Biochemist: What surface does this minibinder cover on its target, the HPr family phosphocarrier protein from Caproiciproducens?

The target sequence is: MVQVRVMDRNGLHARPASRIAGIALAHPGAVYLEKDGVRCNAKKVMEIMGFNFIYGDLVSVIAPGRSGDQVEKSIGSVIMSSEDH

The starting binder is: SEEEAAALLKAVEEYGGENGEELVELLKKNPRFLRLLIDFYRDMGDRMTPEEKKEFFKEFYDFVKRQ

This is the structural model for those sequences.
């Protein structure tokens, strides 16, 4: 798993949530985001948005199984990204 | 684009299930929701199975109804 901090001041709003879901959907195995011991399905954009991931939150990216490390790193990069670029 | 909007609304009709017709009407009346759904489908549409599309449109319908 990979742990990263949400660095976008607006949290995981529609745009980063959509990118996360797209990466997760391309992966054949399960992909989760976890905060405070509660998991959400990273393949479901509406679940990500409803989970209230805010700036500064510490989030675990969990993709068990084969090639999960690459998905975890890719999604982790999106979570750490800021849209002020 | 108008082409993206037309293709999306056709997908909602095909995969939206019992609430699909109502969702189409809500999207036509609410340009911000239509834009949001176009943006989601652009990132996700080709990566979903038919069953995942049905669930996706149901969840989006529920989200719109809560607004």
């Amino acid at each position: 798993m990979v742990q990263v901090r949400v660095m976008d001041r607006n949290g995981l709003h529609a745009r980063p949530a959509s990118r996360i879901a797209g990466i997760a959907l391309a992966h054949p195995g399960a992909v989760y985001l976890e905060k405070d011991g509660v998991r959400c399905n990273a393949k479901k954009v509406m679940e990500i948005m409803g989970f209230n991931f805010i700036y500064g939150d510490l989030v675990s990216v969990i993709a068990p199984g084969r090639s999960g490390d690459q998905v975890e790193k890719s999604i982790g990069s999106v979570i750490m990204s800021s849209e002020d670029h | 684009s108008e082409e993206e909007a037309a293709a999306l609304l056709k997908a909602v009709e095909e995969y939206g299930g019992e609430n699909g017709e109502e969702l189409v009407e809500l999207l036509k009346k609410n340009p911000r929701f239509l834009r949001l759904l176009i943006d989601f489908y652009r990132d996700m549409g080709d990566r979903m199975t038919p069953e995942e599309k049905k669930e996706f449109f149901k969840e989006f319908y529920d989200f719109v109804k809560r607004q």

Structural biologist: A mostly helical patch, formed by target residues from A14 to A26 together with V45, M46, M49 and the loop residue K44. The binder faces it with helices 3 and 4. Every structure and outcome here is a computed view of the interface, with no laboratory measurement behind it.

Biochemist: Each candidate is built from, and compared with, the best design so far, which we call the reference. How does L36N+E55Y fare?

Structural biologist: Binder L36 grazes target A14, while binder E55 forms a salt bridge with target K44. The pair is predicted to impair binding severely. No reliable bound arrangement emerges, and the effects of the two mutations cannot be separated.

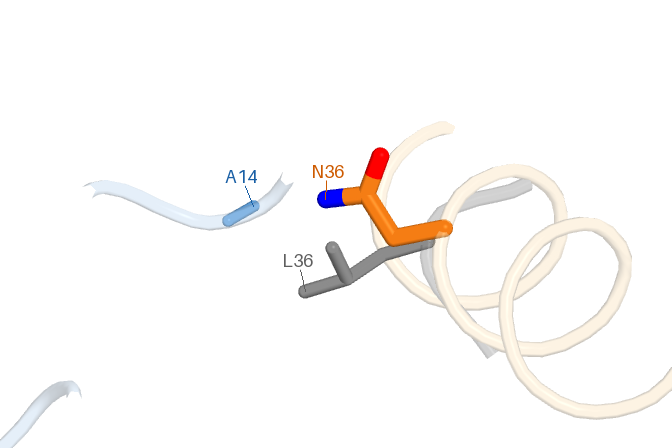
L36N is overlaid on the reference pose near target A14, with the old side chain gray, the new one orange and target residues blue. Throughout, dashed lines are the polar contacts of just the one model drawn; some don't hold up in repeat predictions, and the text doesn't count them.

Biochemist: What about R47L?

Structural biologist: R47, on binder helix 3, hydrogen-bonds to the backbone of target G22 and rests against G22, L25 and A26. Leucine is predicted to impair binding greatly, leaving the binder's placement uncertain. This site may prefer a long, flexible side chain with a positive tip.

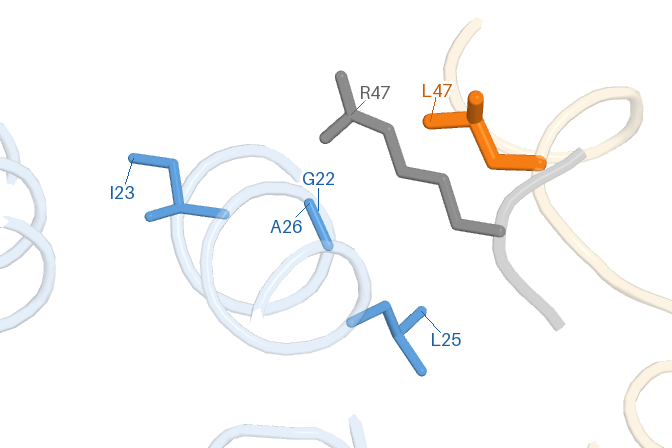
R47L is shown with target G22, I23, L25 and A26.

Biochemist: And R47V?

Structural biologist: It replaces the same arginine over target G22, L25 and A26, and it too is predicted to impair binding sharply. Its contacts are unresolved, but short, uncharged valine plausibly lacks both the reach and the polarity for this spot.

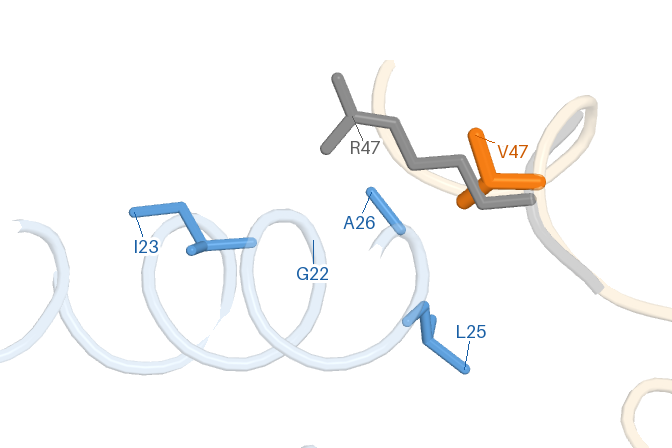
R47V is overlaid on the reference pose beside target G22, I23, L25 and A26.

Biochemist: What does F60W do?

Structural biologist: F60, on binder helix 4, only brushes target M46. The prediction is that tryptophan impairs binding heavily. There is no dependable complex to inspect, though the larger ring might crowd the interface or the binder's own helices.

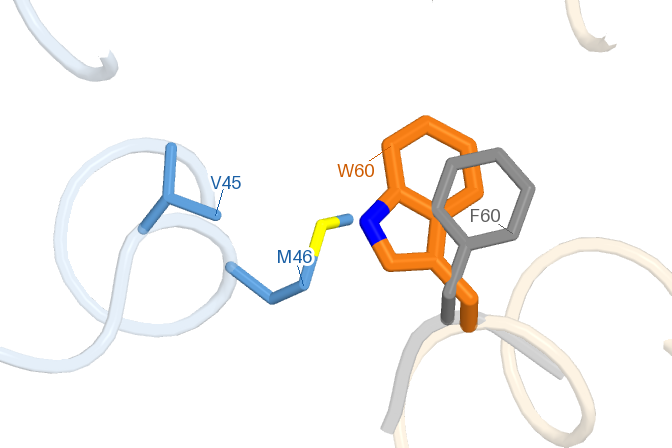
F60W is superimposed on the reference pose near target V45 and M46.

Biochemist: How about E55P?

Structural biologist: Binder E55 pairs its charge with target K44. With proline there, binding is predicted to be badly impaired, and the docking becomes uncertain. Proline removes the charge and cannot donate a backbone hydrogen bond, so a lost salt bridge, a distorted helix 4 or both could be responsible.

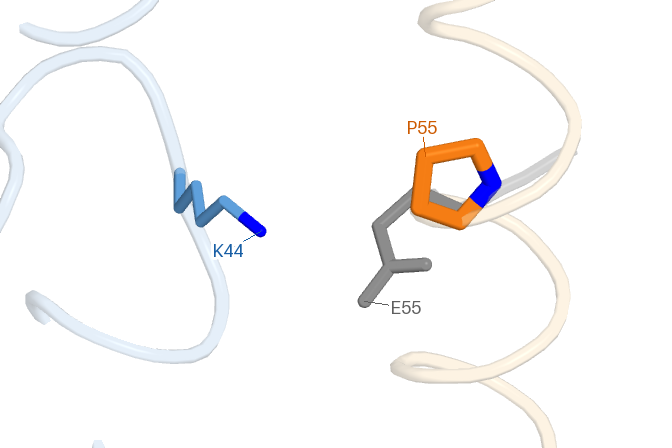
E55P is overlaid on the reference pose beside target K44.

Biochemist: What happens with E59M?

Structural biologist: Binder E59 also forms a salt bridge with target K44, and it lies against target M46. Methionine is predicted to impair binding strongly. No trustworthy contacts emerge, but a sizeable nonpolar group may sit poorly beside the target's lysine.

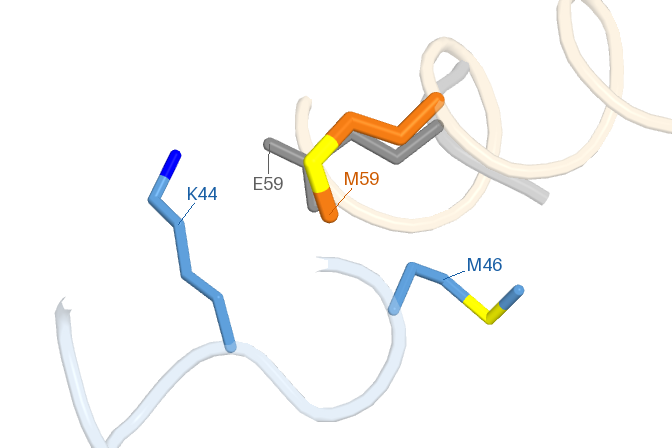
E59M is superimposed on the reference pose with target K44 and M46.

Biochemist: And F40H?

Structural biologist: F40, on binder helix 3, nestles among target A14, S18, V45, M46 and M49. This mutation is predicted to impair binding by a wide margin, with no settled position for the binder. Histidine keeps a ring but adds polar nitrogens, which probably suit this largely hydrophobic patch poorly.

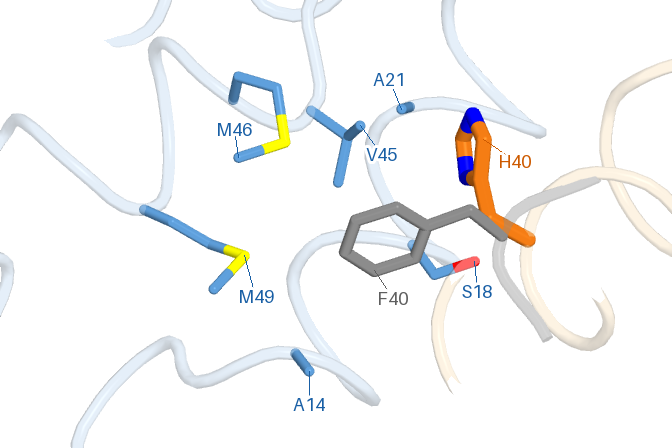
F40H is overlaid on the reference pose among target A14, S18, A21, V45, M46 and M49.

Biochemist: What comes of E52M?

Structural biologist: E52, on binder helix 4, hardly reaches target L25. Predicted binding is essentially unchanged, so the starting design remains the reference. Methionine makes the same glancing contact, presumably burying too little surface to matter.

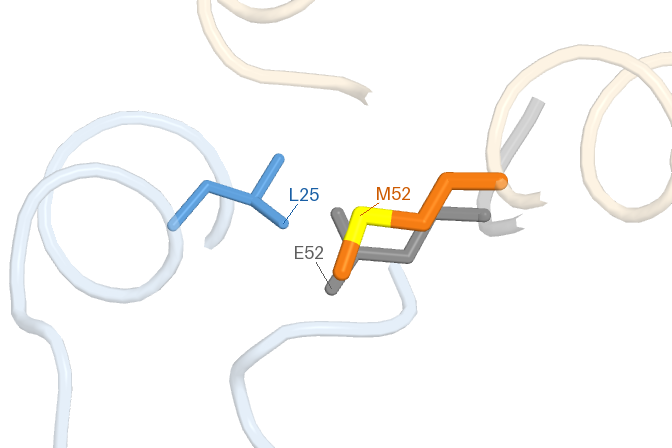
E52M is shown near target L25.

Biochemist: How does M44Q do?

Structural biologist: M44, on binder helix 3, sits against target A21, L25 and V45. Glutamine is predicted to impair binding drastically. The complex is too uncertain to read, but burying an amide among those nonpolar side chains would likely cost hydrogen bonds to water without replacing them.

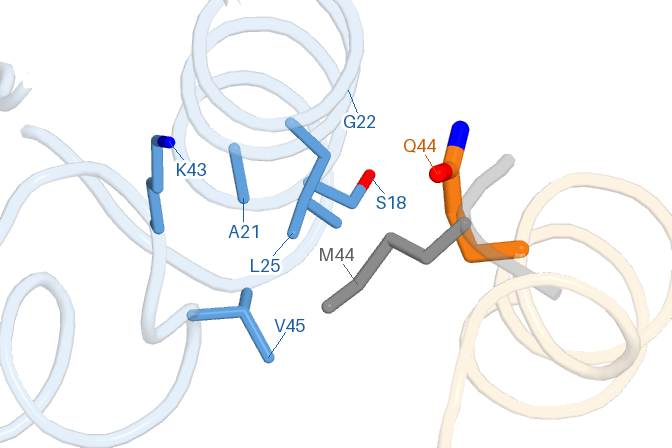
M44Q appears with target residues including A21, L25 and V45.

Biochemist: What about E59L?

Structural biologist: This again replaces the glutamate that meets target K44 and M46. Binding is predicted to be greatly impaired, and no clear docking results. As with methionine, a bulky hydrophobic group may be a poor substitute next to the lysine.

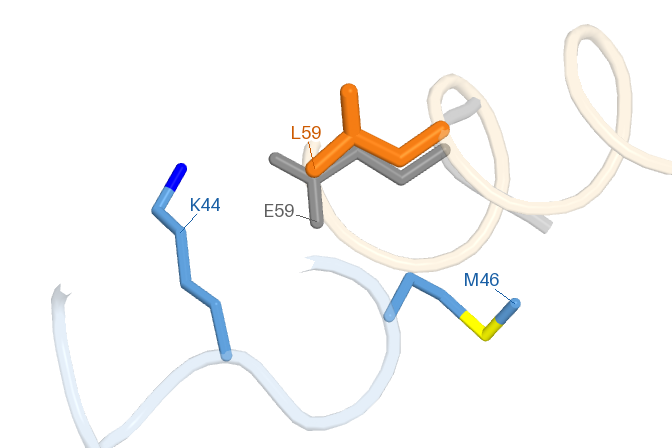
E59L is overlaid on the reference pose beside target K44 and M46.

Biochemist: And F56D?

Structural biologist: F56, on binder helix 4, covers target V45. Aspartate is predicted to impair binding severely. The binder cannot be placed reliably, probably because a small charged group cannot stand in for a ring against a hydrophobic surface.

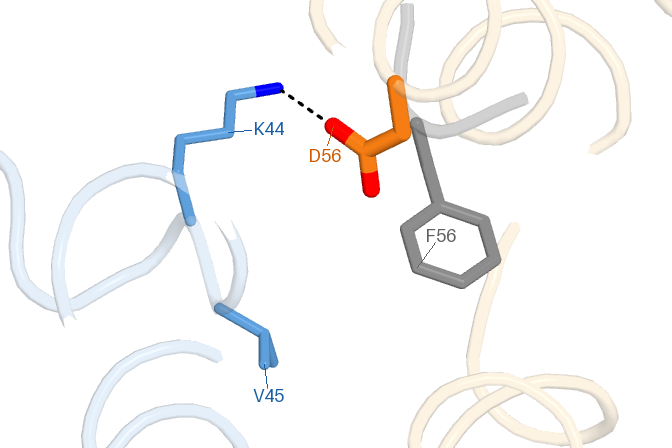
F56D is shown with target K44 and V45.

Biochemist: What does E18P+M44I do?

Structural biologist: Binder E18 lies in a loop with no lasting target contact, while binder M44 touches target A21, L25 and V45. Together the mutations are predicted to improve binding, and this candidate becomes the reference. I44 keeps those partners, and P18 makes no steady contact either. Elsewhere, binder F56 gains target M46, and binder R47 loses target A26. Isoleucine may give a less flexible hydrophobic fit, or proline may stiffen the loop, but neither can be credited alone.

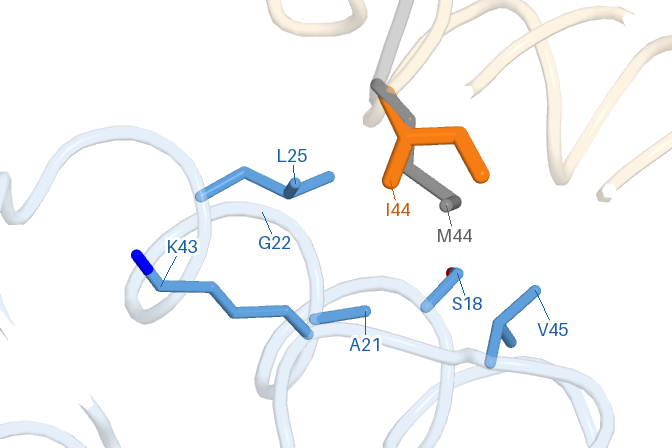
M44I appears with target residues including A21, L25 and V45.

Biochemist: How about E52Q?

Structural biologist: Binder E52 still just skims target L25. Glutamine is predicted to improve binding, so it joins E18P+M44I in the reference. Q52 also only skims L25, although binder R47 regains target A26. The local contacts do not explain the gain. A neutral but polar side chain may suit this edge, given that methionine makes no difference, albeit in the starting background.

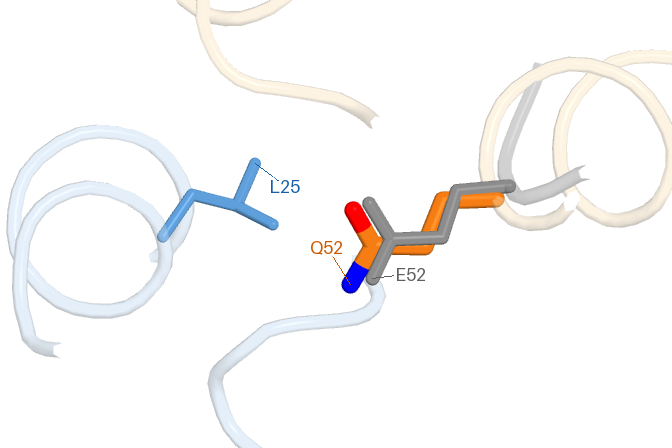
E52Q is shown near target L25.

Biochemist: What happens with R47K?

Structural biologist: Binder R47 has its hydrogen bond to the backbone of target G22 and lies along G22, L25 and A26. Lysine leaves predicted binding about level, and the reference keeps arginine. K47 touches G22 and L25 but loses A26 and the hydrogen bond. Set beside leucine and valine, this suggests that length and positive charge matter more than that particular bond.

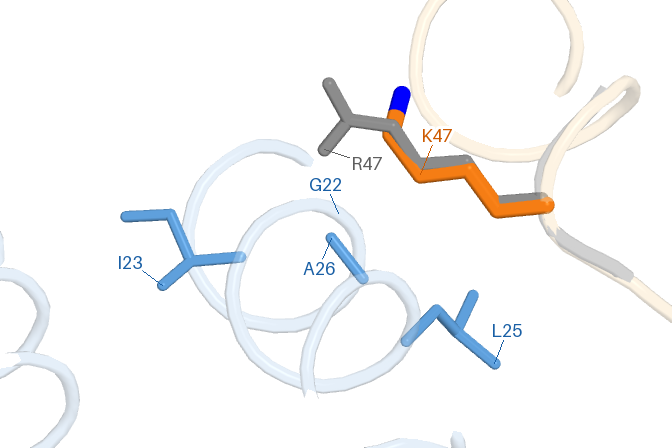
R47K is shown with target G22, I23, L25 and A26.

Biochemist: And F40I?

Structural biologist: Binder F40 spans target A14, S18, V45, M46 and M49. The prediction is that isoleucine improves binding, and it is carried into the reference. I40 keeps A14, S18 and V45 while giving up both methionines, so broader contact is not the explanation. Together with histidine, it suggests that hydrophobic character and fit count for more than a ring.

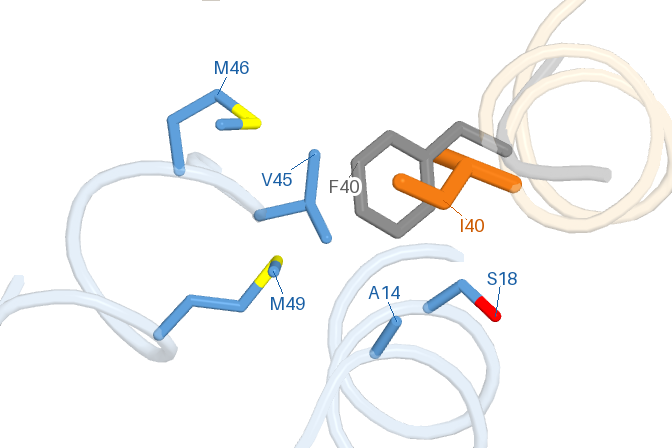
F40I is shown among target A14, S18, V45, M46 and M49.

Biochemist: What comes of E59A+D62E?

Structural biologist: Binder E59 bridges to target K44 and touches target M46, whereas binder D62 has no consistent target partner. Binding is predicted to stay much the same, so neither mutation is kept. A59 retains M46 without the salt bridge, and E62 finds no steady partner. The bridge thus looks dispensable here. Alanine may be tolerated where methionine and leucine are not because it is small, though D62E or the mutations already adopted could be compensating.

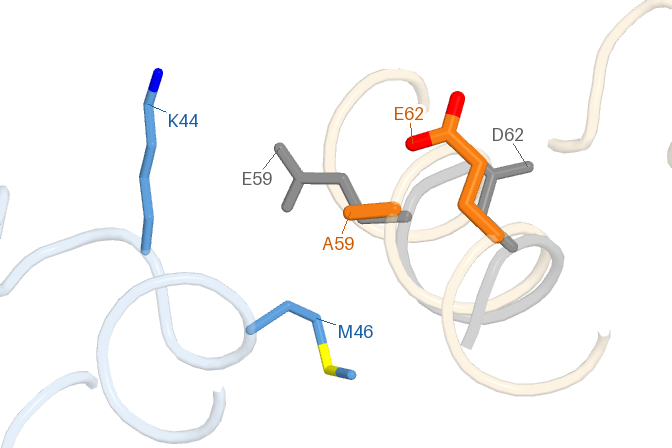
E59A+D62E is shown with target K44 and M46.

Biochemist: Which design comes out best overall?

Structural biologist: The one carrying E18P+F40I+M44I+E52Q. These mutations together are predicted to improve binding greatly over the start, and the interface is modelled with confidence.

Its sequence is: SEEEAAALLKAVEEYGGPNGEELVELLKKNPRFLRLLIDIYRDIGDRMTPEQKKEFFKEFYDFVKRQ

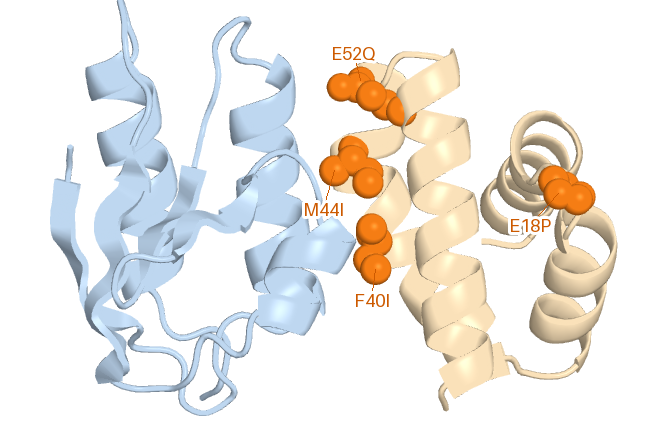
The whole final complex is shown with the target pale blue, the binder pale orange and the side chains that differ from the start as orange spheres.

Biochemist: So what does this target want from a binder?

Structural biologist: The predictions favor a hydrophobic center with a polar rim. On helix 3, binder I40 meets target A14, S18 and V45, and binder I44 meets target A21, L25 and V45. The binder's loop residue M48 adds cover for L25. From helix 4, binder F56, F60 and F63 gather on target M46, with F56 also on V45.

At the rim, binder D43 hydrogen-bonds to target S18 and touches target R19. The predictions favor arginine or lysine at binder position 47, over target G22 and L25, and glutamine at 52. Binder E55 and E59 pair with target K44, although alanine at 59 is tolerated alongside D62E.

In the binder, they argue against polar replacements at 40, 44 and 56, leucine or valine at 47, bulky nonpolar residues at 59, tryptophan at 60 and proline at 55.